# A two-helix minibinder against ribosomal protein bL9

The starting design was an arginine-rich minibinder of 66 residues, built around two helices, with no well-defined position on its target. That target was the large ribosomal subunit protein bL9 from Bacillota.

Target sequence: MKVVLLQDVKGKGKKDEIVSVSDGYARNYLFPRKLAAEADAKILNDIKNKEAAKARRIELEKQAARETAEKLQSLLVKITIQSGADGKLYGSVGTKDIAEALAAQHGVEIDKRKIVLDSPIKAYGTYTVDVKLYPEISGKLNVLVCG

Starting design: GGEENLSASERRRRRRERRIRRRILRVQIRALREEIPEARAKGNRRDARVLRRMLRKTKRQLKALQ

Co-folded model of the target and the binder:
């Protein structure tokens, strides 16, 4: 019979996987231990629909990330901060500062942990930083640090 | 065997990457051109000199891609 696994079962499959097993194994081992349930046509169809809905949601998320990546390329985030005589900052500009300025100036909300900086910015200049918008999708953001 | 020059899809990807890089540089140039007169108007001559240096560097980078 076909069963849906309710948790990982060694040698049979992983949670939520549909597998064919002997009737005896299902009835005498899997069902009593709540390791699986019988996969009738309704359950199989529900799982198929859940998987299709997940795939559509992922594709929508990817599309939104690509649109954000295109938008970011045309934006400039300006961060005004004081420096010493040589253009070195008294402090630094980190991902939090960039995220806050991006939101305030352009209305784009990005988690600061998605902004890629090797180290805090410590000098005036123009910078292009990568923004991790989705797995395998990155945007490029222009940052101007000036006085 | 022999290594071809870039495939058609690889050539398209590299052209797109160059177009993106040029767009980024143009945004940076426009921003620097707007900021230099603002720094001068505030009397920040040091900032204006730094911004002009950055503008020249950014223009050279753009020319190198063209």
């Amino acid at each position: 019979m076909k069963v849906v696994l309710l948790q990982d079962v060694k040698g049979k499959g992983k949670k939520d996987e549909i597998v064919s097993v002997s009737d005896g194994y299902a009835r005498n081992y899997l069902f009593p231990r709540k390791l699986a349930a019988e996969a009738d046509a309704k359950i199989l169809n529900d799982i198929k629909n859940k998987e299709a809905a997940k795939a559509r949601r992922i594709e929508l998320e990817k599309q939104a990330a690509r649109e954000t990546a295109e938008k970011l390329q045309s934006l400039l985030v300006k961060i005004t901060i004081q420096s010493g005589a040589d253009g070195k900052l008294y402090g630094s500009v980190g991902t939090k500062d960039i995220a806050e300025a991006l939101a305030a100036q352009h209305g784009v909300e990005i988690d600061k942990r998605k902004i890629v900086l090797d180290s805090p910015i410590k000098a005036y200049g123009t910078y292009t930083v990568d923004v991790k918008l989705y797995p395998e999708i990155s945007g490029k953001l222009n940052v101007l640090v000036c006085g | 065997g022999g290594e071809e020059n870039l495939s058609a899809s690889e050539r398209r990807r590299r052209r797109r990457e160059r177009r993106i890089r040029r767009r980024i540089l143009r945004v940076q140039i426009r921003a620097l051109r707007e900021e230099i007169p603002e720094a001068r108007a505030k009397g920040n001559r040091r900032d204006a000199r730094v911004l002009r240096r950055m503008l020249r560097k950014t223009k050279r980078q753009l020319k190198a891609l063209q």

All structures and effects on binding described here were computed, and none was measured at the bench. Each mutant was made from the best design so far, the incumbent, and compared with it. Edits always refer to binder residues.

## 1. V27Q and R46W

The predicted effect of V27Q with R46W was negative. A small hydrophobic side chain on the first helix became an amide, and a charged one on the second became a large aromatic. Neither design had a settled position on the target, so no contact could explain the decline.

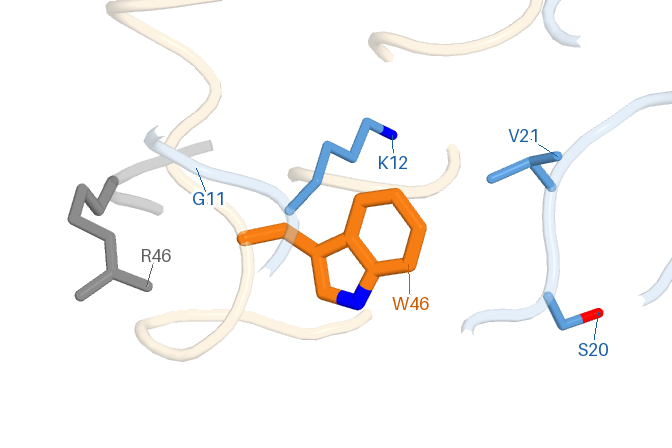
R46W near target G11, K12, S20 and V21, with the old binder laid onto the new pose, the old side chain gray, the new one orange and target residues blue. Each close-up shows one of several predicted models, with close polar atoms joined by dashes; only those that persist from model to model count as bonds in the text.

## 2. R23H and E35Q

R23H and E35Q together were expected to hurt. They replaced a basic and an acidic residue on the first helix with largely neutral polar ones. The placement remained uncertain, leaving no interface to interpret.

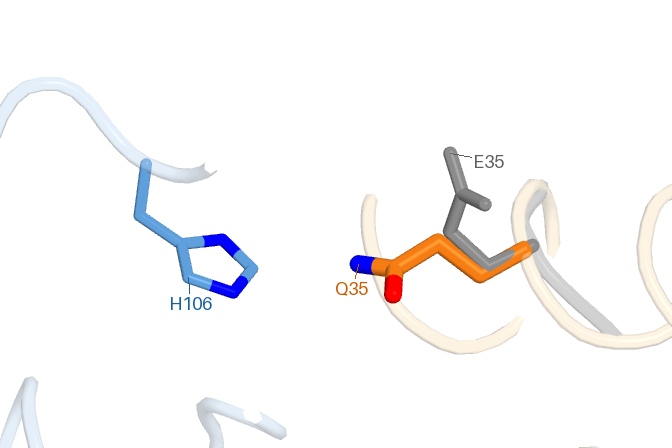
E35Q near target H106, with the old binder laid onto the new pose.

## 3. L32S and R46W

With L32S and R46W, predicted affinity fell. The first helix lost a leucine, the second gained a tryptophan, and the binder still found no definite site. Both mutants containing W46 had fared worse, but each carried another edit, so the tryptophan could not be singled out.

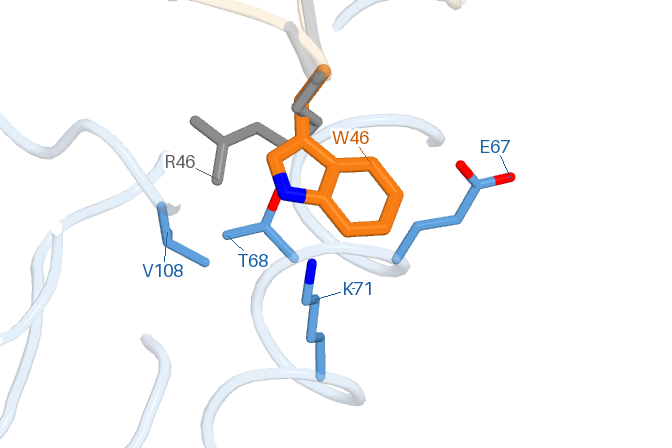
R46W near target E67, T68, K71 and V108, with the old binder superimposed on the new pose.

## 4. A31G

A31G alone was predicted to be damaging. Glycine generally stabilizes a helix less well than alanine, which may have cost the first helix something, though there were no reliable contacts to examine. The starting design remained the incumbent.

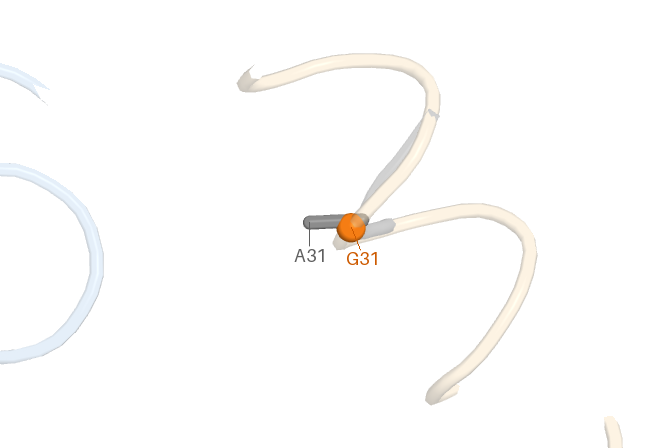
A31G, with the old binder laid onto the new pose and no target residue close enough to draw.

## 5. I20Q and I24S

Predicted affinity rose sharply with I20Q and I24S. The binder now took up a defined position against the target's strands and the helix carrying Q73 and S74. Binder Q20 made a backbone hydrogen bond with target Q73, and binder S24, one turn along the first helix, hydrogen-bonded to the same glutamine.

Two bulky isoleucines had probably been a poor match for this polar patch, and serine offered both a smaller volume and a hydroxyl. The edits came together, so the credit belonged to the pair. Both were carried forward in the new incumbent.

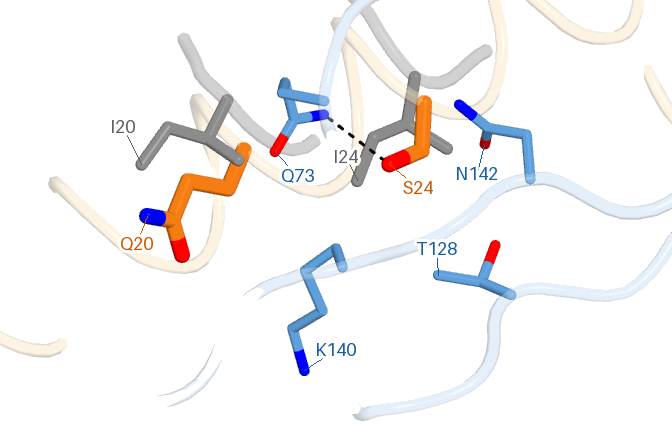
I20Q and I24S with target Q73, T128, K140 and N142.

## 6. V27F and Q28H

V27F with Q28H was predicted to be severely damaging. On the incumbent's first helix, V27 rested against target S74 and N142, while Q28 hydrogen-bonded to T126, T128 and N142 on the target's strands. The mutant could no longer be placed reliably. Phenylalanine may have been too large for the valine's space, or the histidine ring unable to reproduce the amide's bonding.

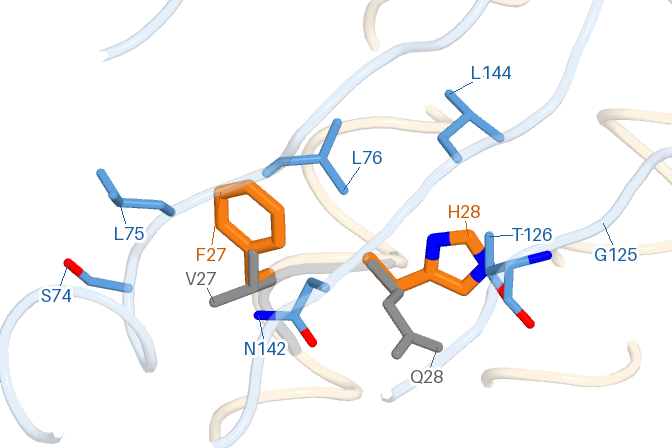
V27F and Q28H laid onto the earlier design's pose, among target S74, L76, T126, N142 and L144.

## 7. R30A

The predicted effect of R30A was negative. Neither arginine nor alanine at this first-helix position made a consistent contact with the target, so the interface did not explain the result. An indirect effect of losing the charge was possible, and R30 stayed.

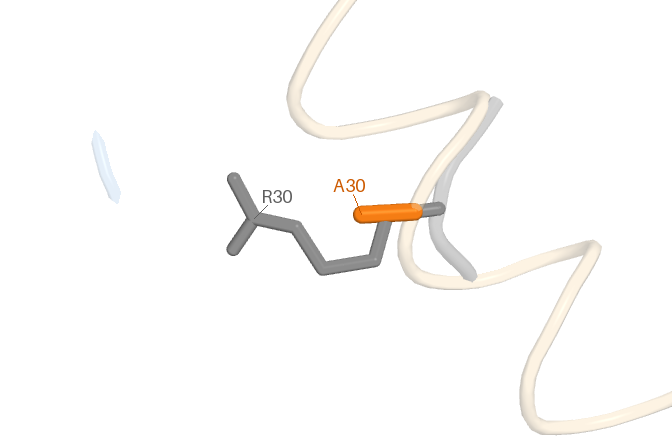
R30A, with no target residue near enough to be shown.

## 8. S24N and L51I

S24N and L51I were expected to hurt badly. Binder S24 had hydrogen-bonded to target Q73, whereas L51 on the second helix only grazed target C146. After the edits, the docking became uncertain. Asparagine is polar but larger than serine and may not have fitted, although a β-branched isoleucine could also have disturbed the second helix.

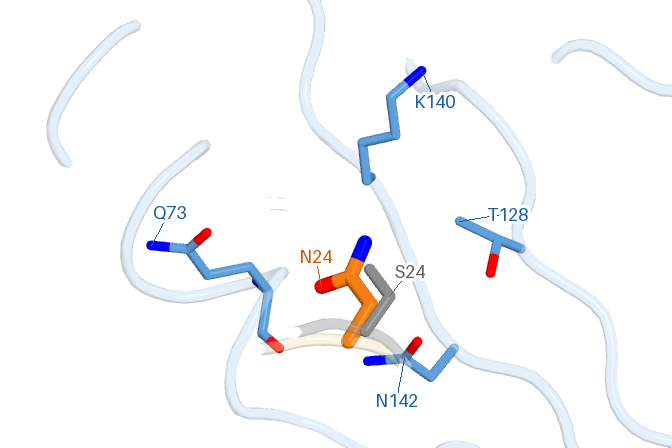
S24N with target Q73, T128, K140 and N142.

## 9. Q28L

Q28L made predicted affinity fall steeply. The glutamine had lain against target T126 and N142, hydrogen-bonding to both and to T128, and with leucine the binder lost its defined position.

This edit isolated position 28. A glutamine amide can both donate and accept hydrogen bonds, which suits a surface of threonine hydroxyls and an asparagine. Leucine has similar bulk but its side chain can do neither, suggesting that the polar network helped anchor the binder.

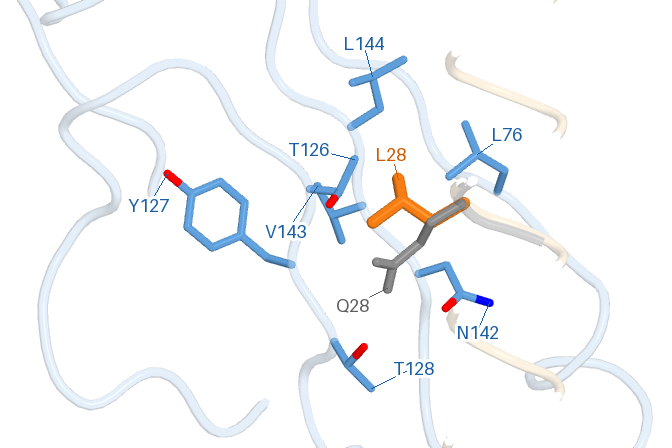
Q28L laid onto the earlier design's pose, with target T126, T128, N142 and their neighbors.

## 10. S24I and R45A

For S24I with R45A, the predicted effect was strongly negative. The restored isoleucine leaned on target T128 and K140 in place of the serine's hydrogen bond to Q73, and binder Q20 also lost its backbone bond to Q73. Position 45, on the second helix, had no lasting contact in either form.

Losing the hold on target Q73 was the likeliest cause, consistent with mutant 5. A contribution from R45A could not be excluded, particularly since removing the non-contacting R30 had also been unfavorable.

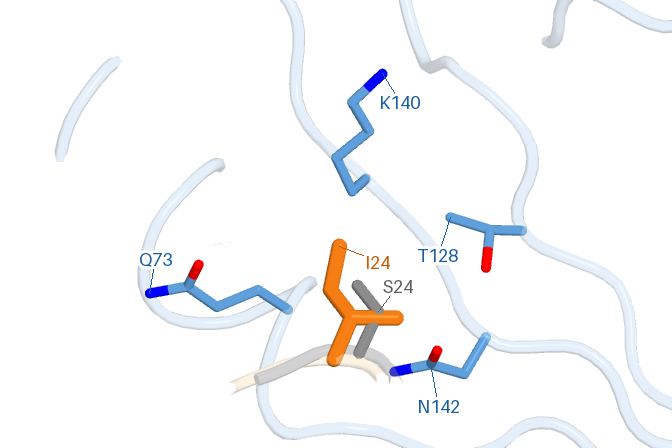
S24I beside target Q73, T128, K140 and N142.

## 11. R46L

R46L was predicted to be highly damaging. From the second helix, the arginine had reached a target loop, hydrogen-bonding to the backbone of G84 and lying against A85. Leucine kept the contact with A85 but lost the hydrogen bond. Exposed loop carbonyls are good partners for a guanidinium group, and simple packing was apparently no substitute.

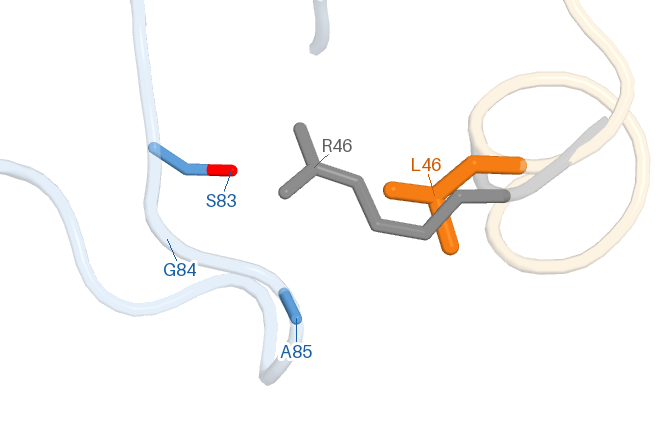
R46L with target S83, G84 and A85.

## 12. D47T and M54F

Predicted affinity fell with D47T and M54F, both on the second helix. Residue 47 shifted from target G147 to Y124. Binder M54 had covered target Y124 and G125, but phenylalanine kept only G125. Elsewhere, binder L51 settled against target C146, and binder R46 lost its hydrogen bond to the target's G84 backbone.

A rigid ring may have followed this surface less well than flexible methionine, but either edit could have caused the rearrangement. Neither was kept.

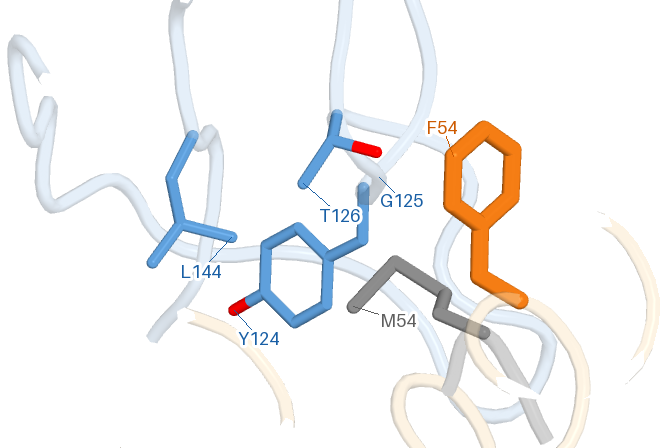
M54F with target Y124, G125, T126 and L144.

## 13. E35K

E35K was expected to hurt a great deal. The glutamate, on the first helix, had formed a salt bridge with target K78 and nestled against K78 and L144. The mutant had no dependable placement. Reversing the charge would have set one lysine against another, presumably turning attraction into repulsion.

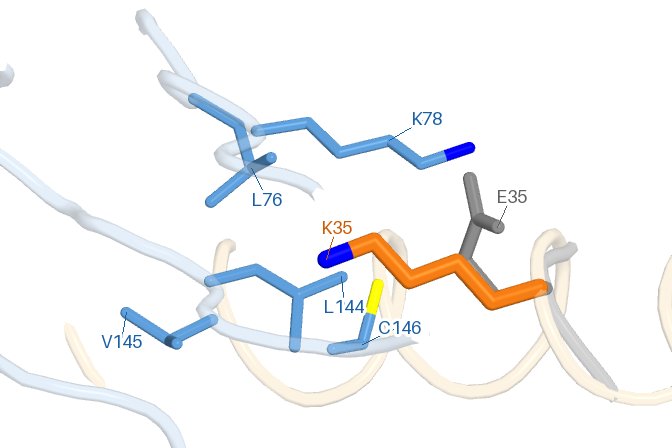
E35K laid onto the earlier design's pose, near target L76, K78 and L144.

## 14. A31G and Q61E

A31G with Q61E was predicted to be advantageous. Binder A31 had sat against target L76, which the glycine now only brushed. Position 61, late in the second helix, made no persistent target contact before or after.

The contacts did not account for the gain. A31G alone had been unfavorable in mutant 4, before the binder had a defined site, so either its effect depended on that context or Q61E outweighed it. Both edits passed into the new incumbent.

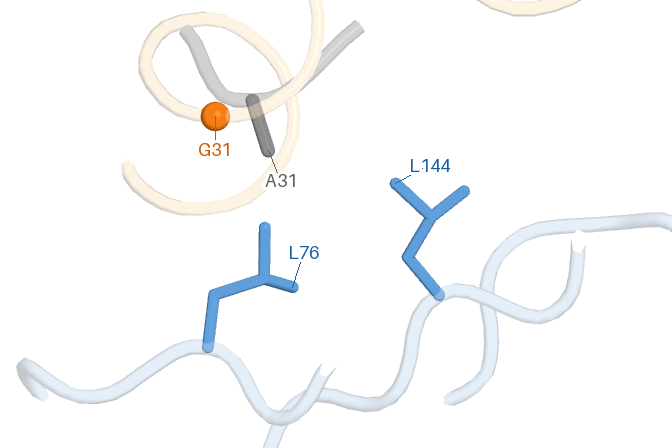
A31G beside target L76 and L144.

## 15. S24T and Q28V

S24T and Q28V had a negative predicted effect. Threonine lay against target T128 and lacked the serine's hydrogen bond to Q73. Valine still touched target T126 and N142 but made none of the glutamine's hydrogen bonds, and binder V27 lost its contact with N142. The binder stayed docked, yet exchanging polar bonds for packing seemed a poor trade, whichever edit cost more.

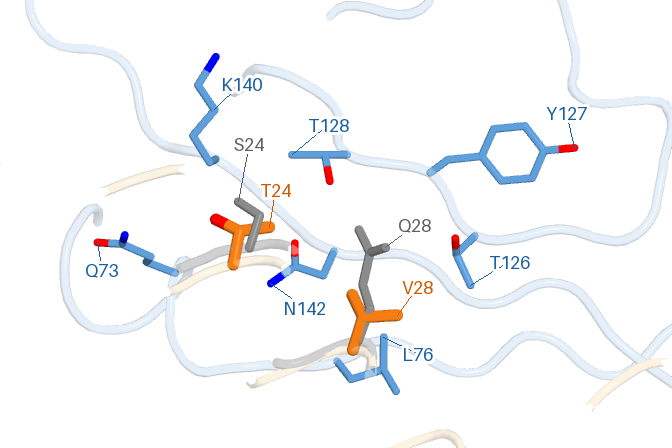
S24T and Q28V among target Q73, T126, T128, K140 and N142.

## 16. Q28N and M54L

With Q28N and M54L, predicted affinity fell a long way. The incumbent had used Q28 to bond with target T126, T128 and N142, and M54 to cover target Y124 and G125, whereas the mutant's position was unresolved. Asparagine keeps the amide but is one methylene shorter, so it may have failed to reach its partners. The branched leucine could also have fitted poorly.

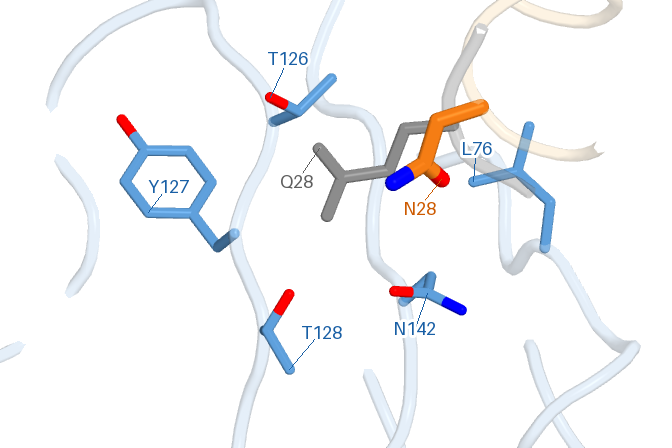
Q28N with target L76, T126, Y127, T128 and N142.

## 17. E35G

E35G was predicted to be very damaging. The salt bridge and packing with target K78 disappeared, and the binder adopted a different pose in which G35 made only glancing contact with target S74. Removing the charge had now failed as reversing it had, suggesting that the pairing with K78 helped set the binder's position. Glycine may also have loosened the helix.

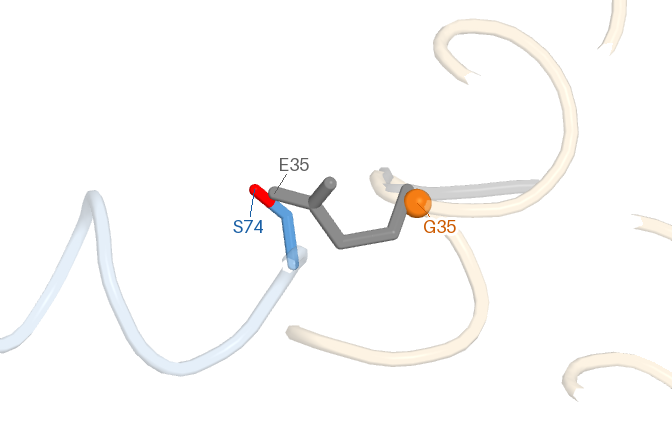
E35G near target S74, with the old binder laid onto the new pose.

## 18. D47M

D47M was expected to help. On the second helix, aspartate had contacted only target G147, while methionine kept that contact and extended to target Y124 and C146. A long, flexible, nonpolar side chain plausibly suited the tyrosine ring and cysteine better than a short carboxylate. The threonine in mutant 12 had reached Y124 without keeping G147, though M54F complicated that comparison. D47M was retained.

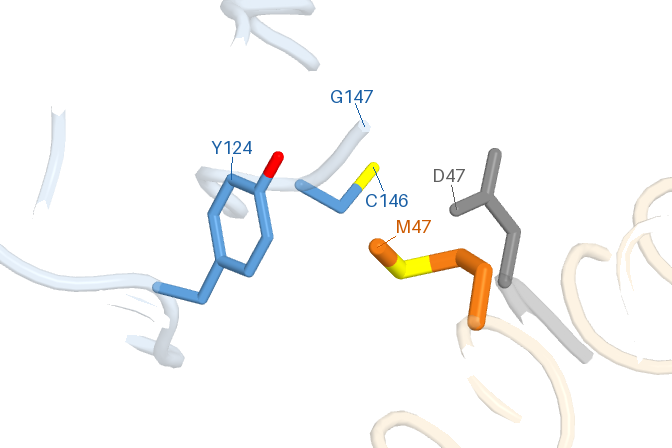
D47M with target Y124, C146 and G147.

## The final design and what the target wants

Mutant 18 was the best design overall. It carried I20Q, I24S, A31G, D47M and Q61E, with a confidently modelled interface and a predicted affinity far above that of the start.

Final design: GGEENLSASERRRRRRERRQRRRSLRVQIRGLREEIPEARAKGNRRMARVLRRMLRKTKRELKALQ

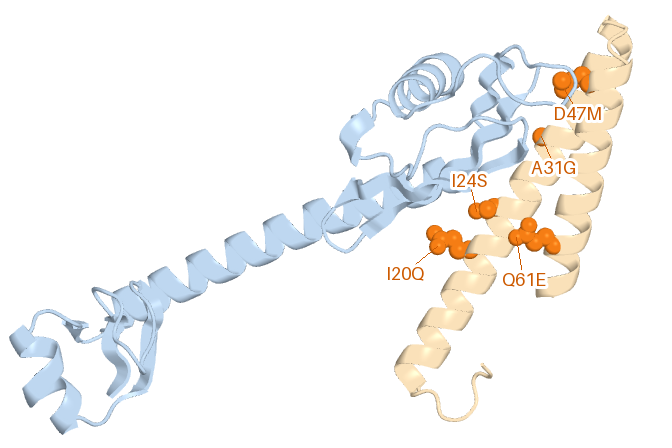
The whole final complex, with the target pale blue, the binder pale orange and side chains that differ from the start as orange spheres.

Along the binder's first helix, the predictions favored well-matched polar groups: glutamine at 28 for target T126, T128 and N142, and glutamate at 35 for target K78. They also favored glutamine at 20 with a small serine at 24 near target Q73, although the serine's hydrogen bond was not among the final contacts. Binder V27 rested on target S74 and N142, and binder L32 on target T126 and L144. Binder R21 hydrogen-bonded to target T128 and binder R23 formed a salt bridge with target E70, but none of these four positions was edited alone. Binder K42 lay close to target K78, a possible repulsion that went untested.

On the second helix, the predictions favored arginine at 46, which in the final model hydrogen-bonded to target S83 and the backbone of G84 and A85. They also favored nonpolar packing around target Y124, supplied by flexible methionines at 47 and 54 together with V50. The evidence was direct for M47, whereas M54 was only changed alongside other edits.

The changes to avoid, by these predictions, were hydrophobic replacements at 28 or 46 and loss or reversal of the charge at 35. Paired edits also argued, less cleanly, against anything larger than serine at 24, a shorter amide at 28, and aromatic rings at 27 or 54.